Mutations in an antibody Fv directed at an AAA+ lid domain-containing protein

The target is an AAA ATPase AAA+ lid domain-containing protein from Mesangiospermae, possibly a single domain of it.

Target sequence: MEILKIHSAGTAKHGEIDYEAITKLSEGFNGADLRNVCTEAGMFAIRAERDYVIHEDFMKAVRMQNEAKKLESSAHYNADFGKD

Starting Fv, numbered sequentially along each chain: VH: QVQLVQSGGGLVQPGGSLRVSCAASGFNINSESIDWVRQAPGKGFEWVGRSEVVFGVVTTEYAASVRGRFTISRHTSEDLLYLELNTVKTEDTAVYFCARTRYSIFLGELGLSGLDIWGQGTMVTVSS VL: DIQMTQSPSSVSASVGDRVIITCRASQGISNRLAWYQQKPGRAPRLLIYDASSLQSGVPSRFSGRGSGTEFTLTINSLQPEDFATYYCQQLYDDASTFGGGTKVEIK

The two are predicted to dock like this:
């Protein structure tokens, strides 16, 4: 059993969280990206009518943040090359 | 009871290297985010970098002025965090502080809220 | 980087005076601003976080206000121990920046 003190302003955790998986999927994230993952994981929990986050909430949030970063990269690249 | 205790530092020649350490008393530094901030003699503060721990995931960020020359490393078995200064310049002369980073939720967003515990400071002097 | 312009750079005041210190950000920073007190040869002490929240152990004569780009620190009824230099810090982006400081001196 793991007792987590989420230093990110008291985000409560329930159940076991696979930090190794989160770390691997978060490769290349900066602090702001991780703070956004915590925000998004909390929103998934709220939509599920929970006052705690579970591993799946974090996994969904990490995947969503990865997609957002891909879209950001694409937009920047397209802007640079799309100018005529 | 809770405090950050620093050691290391001192005199170093331009181009040289040295290390400053940061240790916690009364809490576990391995689960806490730590900023490094410096203050040149008689001057204000400059942020140097952050070793951030968010929900067990560790990231590191550096100020542009030190990126590529300084390294923040965590030595979890020793409960220590180091700032390694490499290829130092005279403008790196300062008192270096480590400080604990706090968070809060505002308008539904998790963000940084302040540095609530500061180490006592470590003087680094870069001089020929 | 977000520039933090702090004013005044110094103020001469007497015990009992009300002192107001201002920080202005070069862009909106939400409420992500902290205030610190520093005495010579000492580490800074956090006074205010999240623009207006009083840190535990800080006297209630200190207060913070503001959001977005304009922020103030107020010391109501200055005490002898309040003569120090005060700094603001934005924590909105990762590359945090500090104001230039305000030295509060005895008149």
């Amino acid at each position: 059993m793991e007792i987590l003190k989420i230093h990110s302003a008291g985000t409560a955790k329930h159940g076991e969280i696979d930090y190794e998986a989160i770390t691997k999927l978060s490769e290349g994230f900066n602090g702001a990206d991780l703070r956004n993952v915590c925000t998004e994981a909390g929103m998934f929990a709220i939509r599920a009518e929970r006052d705690y986050v579970i591993h799946e909430d974090f996994m969904k949030a990490v995947r969503m943040q990865n997609e957002a970063k891909k879209l950001e990269s694409s937009a920047h690249y397209n802007a640079d090359f799309g100018k005529d | 009871q809770v405090q950050l205790v620093q050691s290391g530092g001192g005199l170093v020649q331009p181009g040289g290297s040295l290390r400053v350490s940061c240790a916690a008393s009364g809490f576990n530094i391995n689960s806490e985010s730590i900023d490094w901030v410096r203050q040149a003699p008689g001057k204000g503060f400059e942020w140097v970098g952050r070793s951030e721990v968010v929900f067990g995931v560790v990231t590191t960020e550096y100020a542009a002025s030190v990126r590529g020359r300084f390294t923040i490393s965590r030595h979890t078995s020793e409960d220590l965090l180091y700032l390694e200064l490499n290829t130092v310049k005279t403008e790196d002369t300062a008192v270096y502080f480590c400080a604990r980073t706090r968070y809060s939720i505002f308008l539904g967003e998790l963000g940084l809220s302040g540095l609530d515990i500061w180490g006592q400071g470590t003087m680094v002097t870069v001089s020929s | 980087d977000i520039q933090m312009t702090q004013s005044p750079s110094s103020v001469s005041a007497s015990v009992g005076d009300r002192v107001i210190i201002t920080c202005r950000a070069s862009q909106g920073i939400s409420n992500r601003l902290a205030w610190y007190q520093q005495k010579p040869g000492r580490a800074p002490r956090l006074l205010i976080y999240d623009a207006s929240s009083l840190q535990s152990g800080v006297p209630s004569r200190f207060s913070g206000r503001g959001s977005g780009t304009e922020f103030t620190l107020t010391i109501n009824s200055l005490q002898p121990e309040d003569f120090a230099t005060y700094y603001c810090q934005q924590l909105y982006d990762d590359a945090s920046t500090f104001g230039g400081g305000t030295k509060v001196e005895i008149k």

All structures and binding outcomes described here are computed predictions, not measurements.

The first candidate carries heavy-chain V53P and G56L in CDR-H2 and S104Y in CDR-H3. The starting design has no reliable pose, so the original residues have no assignable contacts. For this variant, the predicted affinity declines. Its placement is also uncertain, leaving no structural explanation, and the starting design remains the running best.

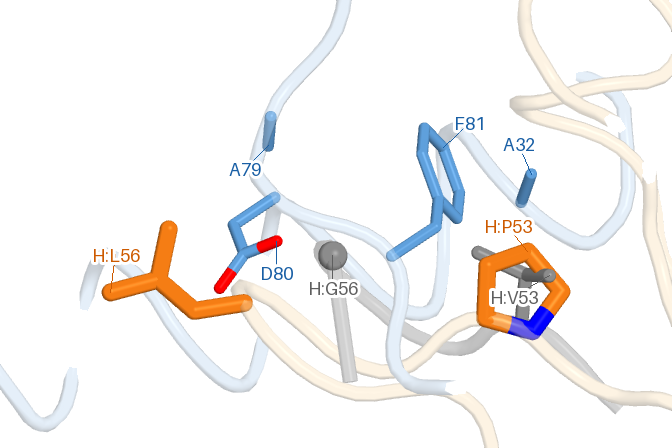
Heavy-chain V53P and G56L are shown with target Ala32, Ala79, Asp80 and Phe81, with old side chains in gray, new ones in orange and target residues in blue. These views use one predicted model apiece and draw its polar contacts as dashes; only those that persist from model to model count as bonds in the text.

The second candidate combines heavy-chain S31E in CDR-H1 with F55L in CDR-H2, again at positions without defined contacts. Should the binder carry this pair, its predicted affinity will rise sharply, and it becomes the running best. Heavy-chain Glu31 now rests against target His7, while heavy-chain Leu55 settles among target Ile6, Ile22, Val37, Cys38 and Phe58. Leucine may fit this largely helical, hydrophobic patch better than a rigid ring does, although neither mutation is tested alone.

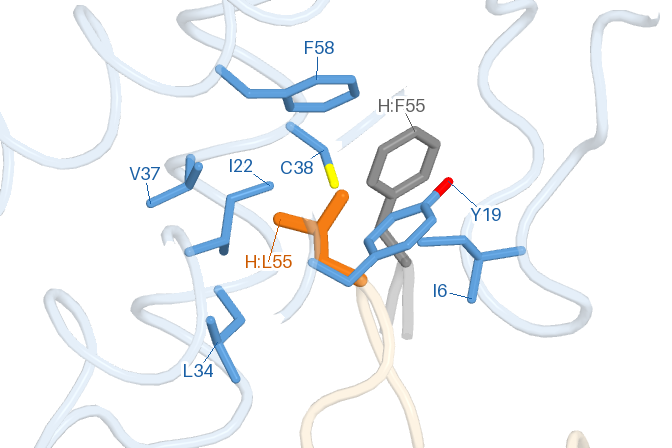
Heavy-chain F55L is shown with target Ile6, Ile22, Val37, Cys38 and Phe58.

The third candidate adds heavy-chain V54L, V57I and I105F. Heavy-chain Val54 contacts target Leu34 and hydrogen-bonds through its backbone to target Ser8, heavy-chain Val57 lies against target Thr23 and Leu34, and heavy-chain Ile105 grazes target Gly10. Under this variant, interaction is predicted to be favoured, and all three mutations are kept. Heavy-chain Leu54 meets target Leu34 and Arg35 without that hydrogen bond, heavy-chain Ile57 keeps the same partners, and heavy-chain Phe105 brushes target Ala9, Thr11, Cys38 and Thr39. The larger nonpolar side chains probably fill the interface more completely.

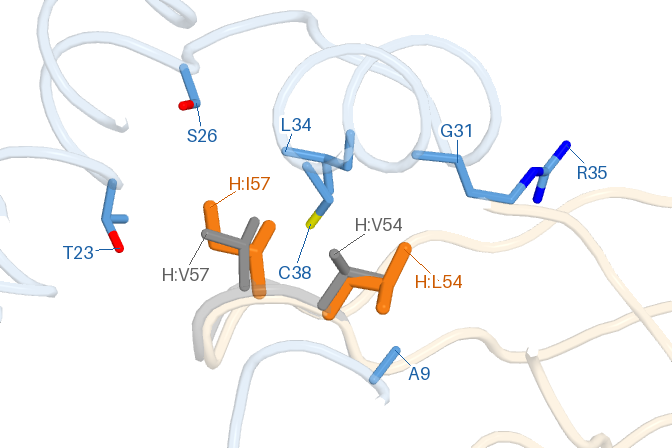
Heavy-chain V54L and V57I are shown with target Thr23, Leu34, Arg35 and Cys38.

Next come heavy-chain L55V and E109L. In the running best, the leucine sits against target Val37, Cys38 and Phe58, and the CDR-H3 glutamate just reaches target Thr39. Under these mutations, the modelled interface becomes much weaker. Heavy-chain Val55 contacts target Tyr19, Ile22 and Phe58, and heavy-chain Leu109 still only skims target Thr39. Heavy-chain Ile57 gains contact with target Ile22, but heavy-chain Thr59 loses its hydrogen bond to the backbone of target Gly31. Valine may be too short to reach target Cys38.

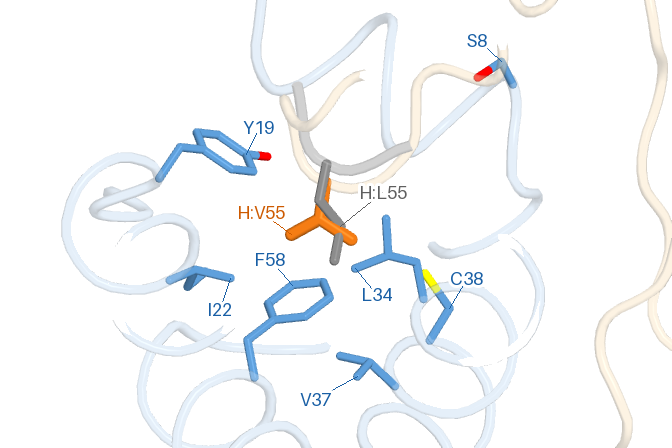
Heavy-chain L55V is shown with target Tyr19, Ile22, Val37, Cys38 and Phe58.

The fifth candidate, heavy-chain L55S with F105N, replaces the same leucine and the phenylalanine lightly touching target Ala9, Thr11, Cys38 and Thr39. As a result, predicted affinity decreases greatly. No dependable pose emerges, plausibly because small polar side chains are poor partners for a nonpolar surface.

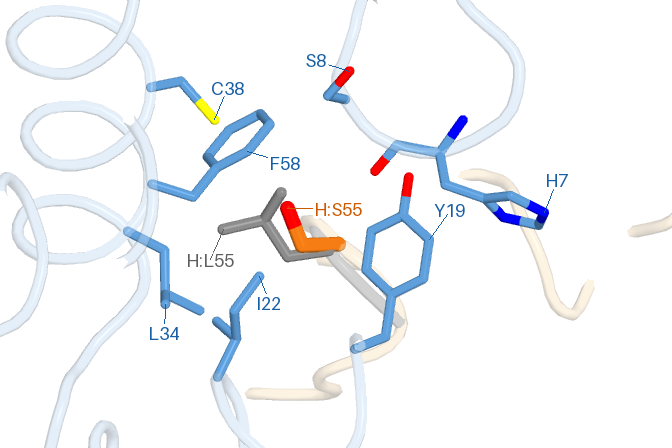
Heavy-chain L55S is shown with target Ile22, Leu34, Cys38 and Phe58.

The sixth candidate introduces heavy-chain E52H, L54F and L110Y. Heavy-chain Glu52 forms a salt bridge with target Arg35, and heavy-chain Leu54 contacts target Leu34 and Arg35. In CDR-H3, heavy-chain Leu110 lies against target Ala9, Arg35 and Cys38, with its backbone hydrogen-bonded to target Thr39. The combination greatly weakens predicted binding. The complex cannot be modelled reliably, and either the lost negative charge or crowding by the new rings could be responsible.

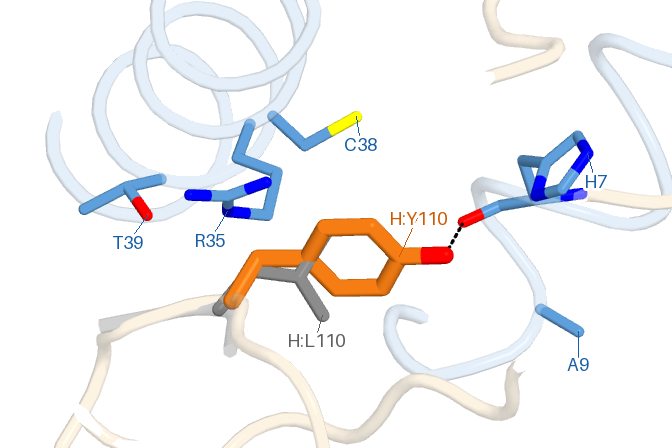
Heavy-chain L110Y is shown with target Ala9, Arg35, Cys38 and Thr39.

The seventh candidate joins heavy-chain L55F and G111Q to light-chain D94L. The leucine contacts target Val37, Cys38 and Phe58, the CDR-H3 glycine grazes target Arg35, and the CDR-L3 aspartate forms a salt bridge with that arginine. For this variant, computed affinity declines steeply, and no credible pose remains. Leucine cannot replace the aspartate's charge, and the restored phenylalanine may fit poorly.

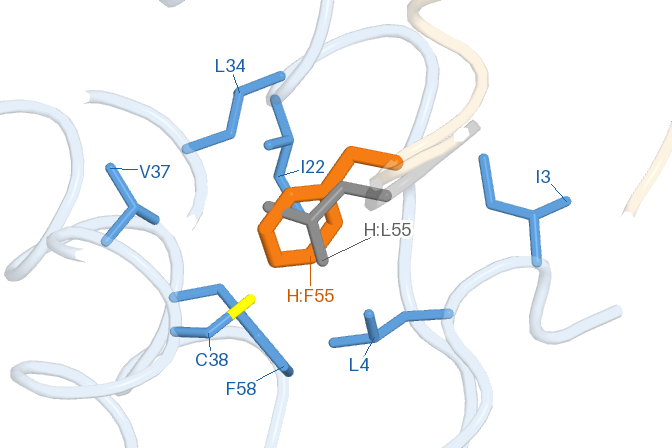
Heavy-chain L55F is shown with target Ile22, Val37, Cys38 and Phe58.

The eighth candidate carries heavy-chain G56R, Y103D and F106L. The glycine lightly touches target His7, while in CDR-H3 the tyrosine rests on target Ala9 and Arg35 and the phenylalanine has no lasting contact. Should the binder carry these mutations, its affinity is expected to rise, making this the running best. Heavy-chain Arg56 lies against target Tyr19 and heavy-chain Leu54 gains target Cys38, whereas heavy-chain Asp103 and Leu106 have no stable partners. Heavy-chain Arg50 is no longer close to target Arg35, and heavy-chain Thr59 gives up its hydrogen bond to target Gly31. Added packing and reduced charge repulsion may together outweigh the lost contacts.

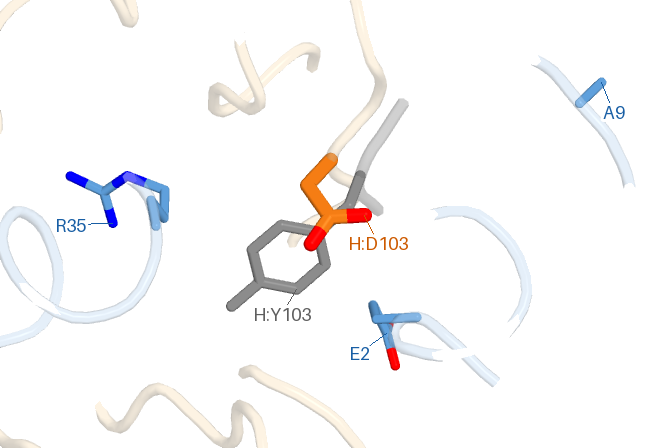
Heavy-chain Y103D is shown with target Glu2, Ala9 and Arg35.

The ninth candidate pairs heavy-chain R56M, at the contact with target Tyr19, and light-chain D94W, at the salt bridge to target Arg35. Under this variant, interaction is predicted to be strongly disfavoured. The pose becomes uncertain, as in the earlier candidate lacking light-chain Asp94. This suggests that the salt bridge matters, although other mutations accompany its loss each time.

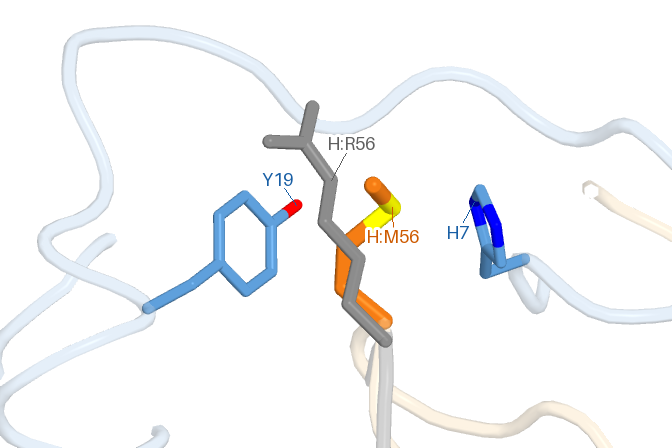
Heavy-chain R56M is shown with target His7 and Tyr19.

Heavy-chain F105R and L110F follow. In the running best, the phenylalanine contacts target Lys5, Cys38 and Thr39, and the leucine contacts target Arg35 and Cys38 while its backbone bonds to target Thr39. Under these mutations, the modelled interface becomes weaker. The pose shifts, with heavy-chain Phe110 retaining those interactions and extending to target Ile6 and His7, and heavy-chain Leu107 reaching target Gly42. However, heavy-chain Arg105 sits beside target Lys5, and heavy-chain Arg50 again approaches target Arg35. Repulsion between positive charges probably costs more than the broader packing returns.

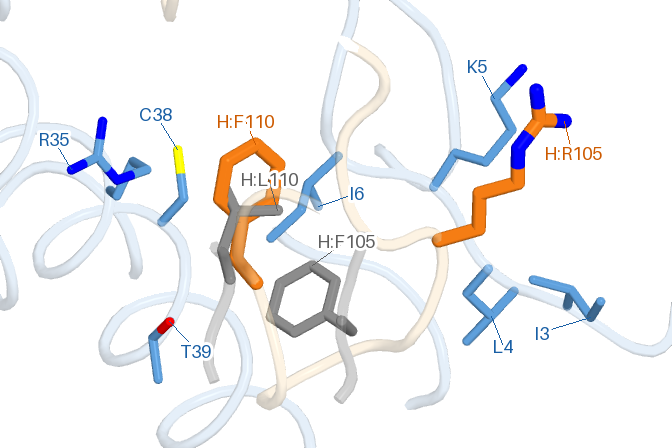
Heavy-chain L110F and F105R are shown with target Lys5, Ile6, Arg35, Cys38 and Thr39.

The eleventh candidate contains heavy-chain E32V, L55I and D103E. Only the leucine has persistent contacts, with target Cys38 and Phe58. As a result of these mutations, predicted affinity decreases. In a shifted pose, heavy-chain Ile55 keeps target Phe58 but loses target Cys38, heavy-chain Glu103 gains packing and backbone hydrogen bonding with target Ser8, and heavy-chain Val32 in CDR-H1 stays unengaged. As with valine at heavy-chain position 55, branching near the backbone may suit the patch less well than leucine's shape.

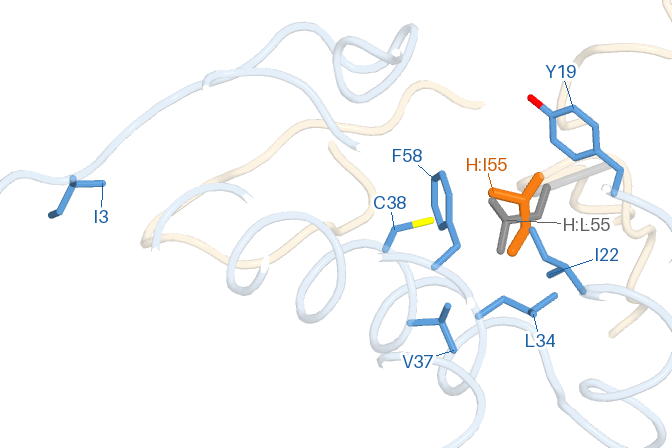
Heavy-chain L55I is shown with target Ile22, Val37, Cys38 and Phe58.

The twelfth candidate, heavy-chain E52R with L110I, alters the glutamate paired with target Arg35 and the leucine engaging target Arg35, Cys38 and Thr39. The pair greatly weakens predicted binding. The Fv adopts a different pose, in which heavy-chain Arg52 forms a salt bridge with target Glu67 and contacts target Leu71, while heavy-chain Ile110 meets target Met64 and Glu67. Reversing the charge opposite target Arg35 plausibly makes the original site unfavourable.

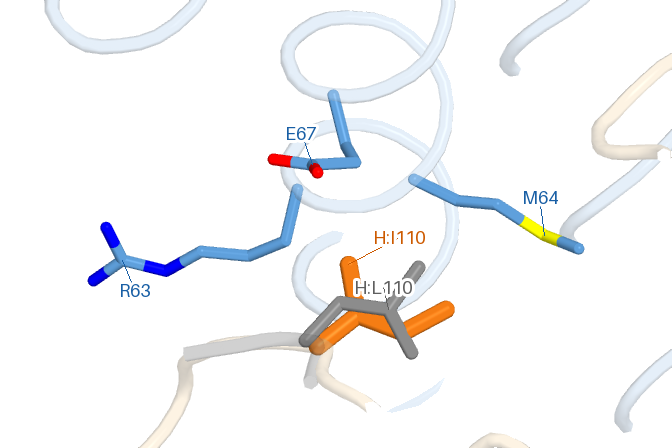
Heavy-chain L110I is shown with target Arg63, Met64 and Glu67.

The thirteenth candidate places heavy-chain R102N, D103R and G111A in CDR-H3. The arginine and aspartate have no consistent contacts, and the glycine only skims target Arg35. For this variant, predicted affinity declines. Heavy-chain Asn102 remains unengaged and heavy-chain Ala111 keeps the marginal contact, but heavy-chain Arg103 now lies against target Arg35. Bringing another positive charge there may be unfavourable, though the contacts do not settle the cause.

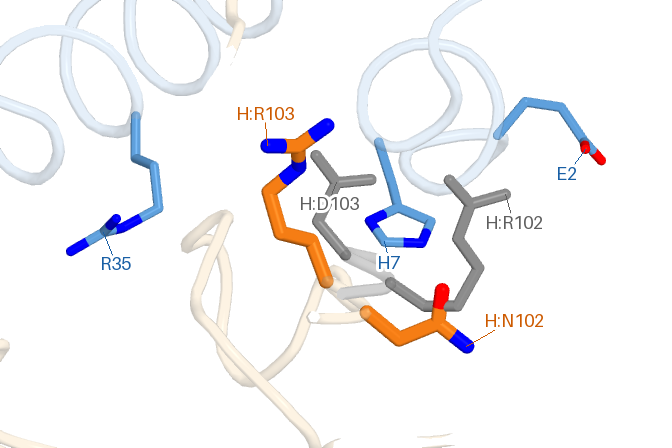
Heavy-chain D103R and R102N are shown with target Glu2, His7 and Arg35.

The fourteenth candidate carries heavy-chain T59I and E109L. The CDR-H2 threonine rests on target Asn30 and Gly31, and the glutamate on target Thr39. Should the binder carry both mutations, its predicted affinity will fall sharply. There is no trustworthy pose to interpret, but these fairly polar sites may be poorly matched by purely hydrocarbon side chains.

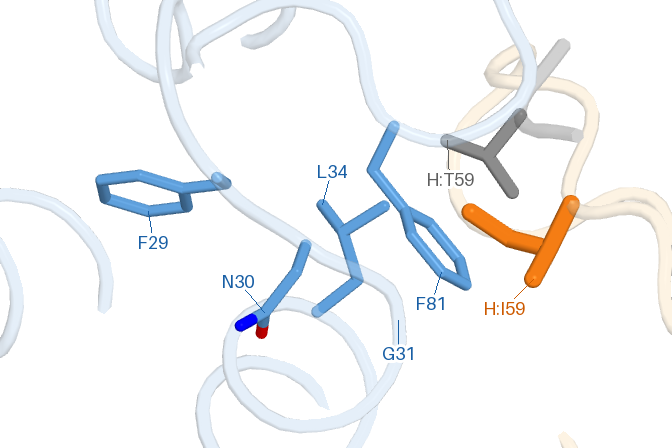
Heavy-chain T59I is shown with target Phe29, Asn30, Gly31 and Leu34.

The fifteenth candidate combines heavy-chain L55H, facing target Cys38 and Phe58, with heavy-chain T59M, facing target Asn30 and Gly31. Under this variant, interaction is expected to be strongly disfavoured. The Fv cannot be placed with confidence. A polar ring may suit the hydrophobic patch badly, and methionine may be too long for the threonine's site.

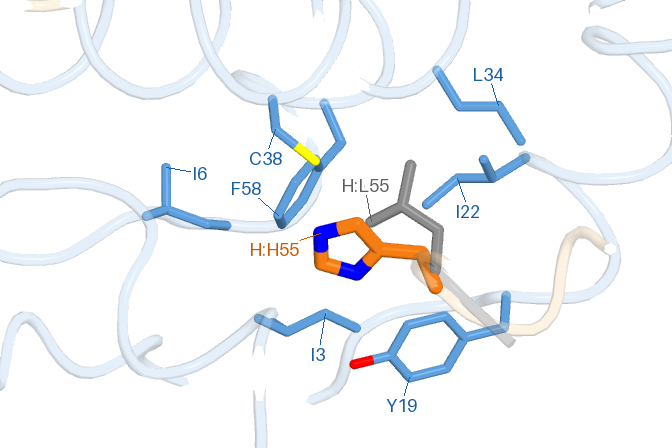
Heavy-chain L55H is shown with target Ile22, Leu34, Cys38 and Phe58.

The best design overall is the eighth candidate, which has a confidently modelled interface and far better predicted binding than the start. It carries heavy-chain S31E, V54L, F55L, G56R, V57I, Y103D, I105F and F106L, with the light chain unchanged.

Final Fv: VH: QVQLVQSGGGLVQPGGSLRVSCAASGFNINEESIDWVRQAPGKGFEWVGRSEVLLRIVTTEYAASVRGRFTISRHTSEDLLYLELNTVKTEDTAVYFCARTRDSFLLGELGLSGLDIWGQGTMVTVSS VL: DIQMTQSPSSVSASVGDRVIITCRASQGISNRLAWYQQKPGRAPRLLIYDASSLQSGVPSRFSGRGSGTEFTLTINSLQPEDFATYYCQQLYDDASTFGGGTKVEIK

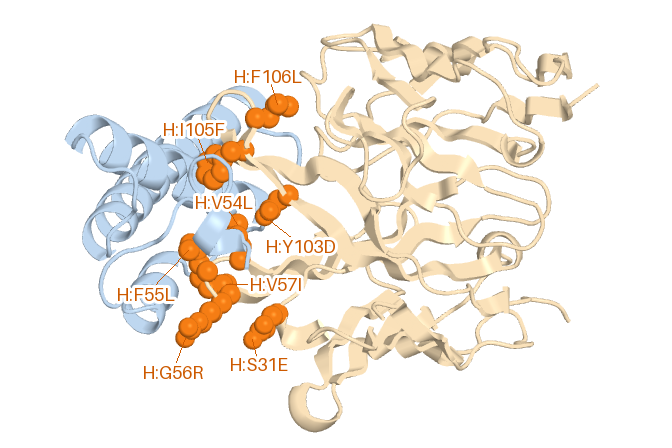
The whole final complex is shown with the target in pale blue, the binder in pale orange and side chains that differ from the start as orange spheres.

The predictions favour a binder that covers the target's hydrophobic helical surface and meets its Arg35 with negative charge, although preferences at single positions are inferred from grouped mutations. In CDR-H2, the aliphatic heavy-chain Leu54, Leu55 and Ile57 cover target Thr23, Leu34, Cys38 and Phe58, flanked by heavy-chain Arg56 on target Tyr19 and the small, polar heavy-chain Thr59 at target Asn30 and Gly31. Heavy-chain Glu52 and light-chain Asp94 supply carboxylates to target Arg35, while heavy-chain Leu110 and Leu112 give it nonpolar packing. Around target Thr39, the favoured arrangement uses the aromatic heavy-chain Phe105, the polar heavy-chain Glu109 and the backbone of heavy-chain Leu110.

The predictions disfavour shorter, beta-branched, aromatic or polar replacements for heavy-chain Leu55, removal of either acidic partner of target Arg35, and new positive charge beside target Lys5 or Arg35. Candidates with rings at heavy-chain positions 54 or 110, or hydrophobic residues at heavy-chain positions 59 or 109, also fare worse. Added contacts appear useful only when they preserve this match of shape and charge.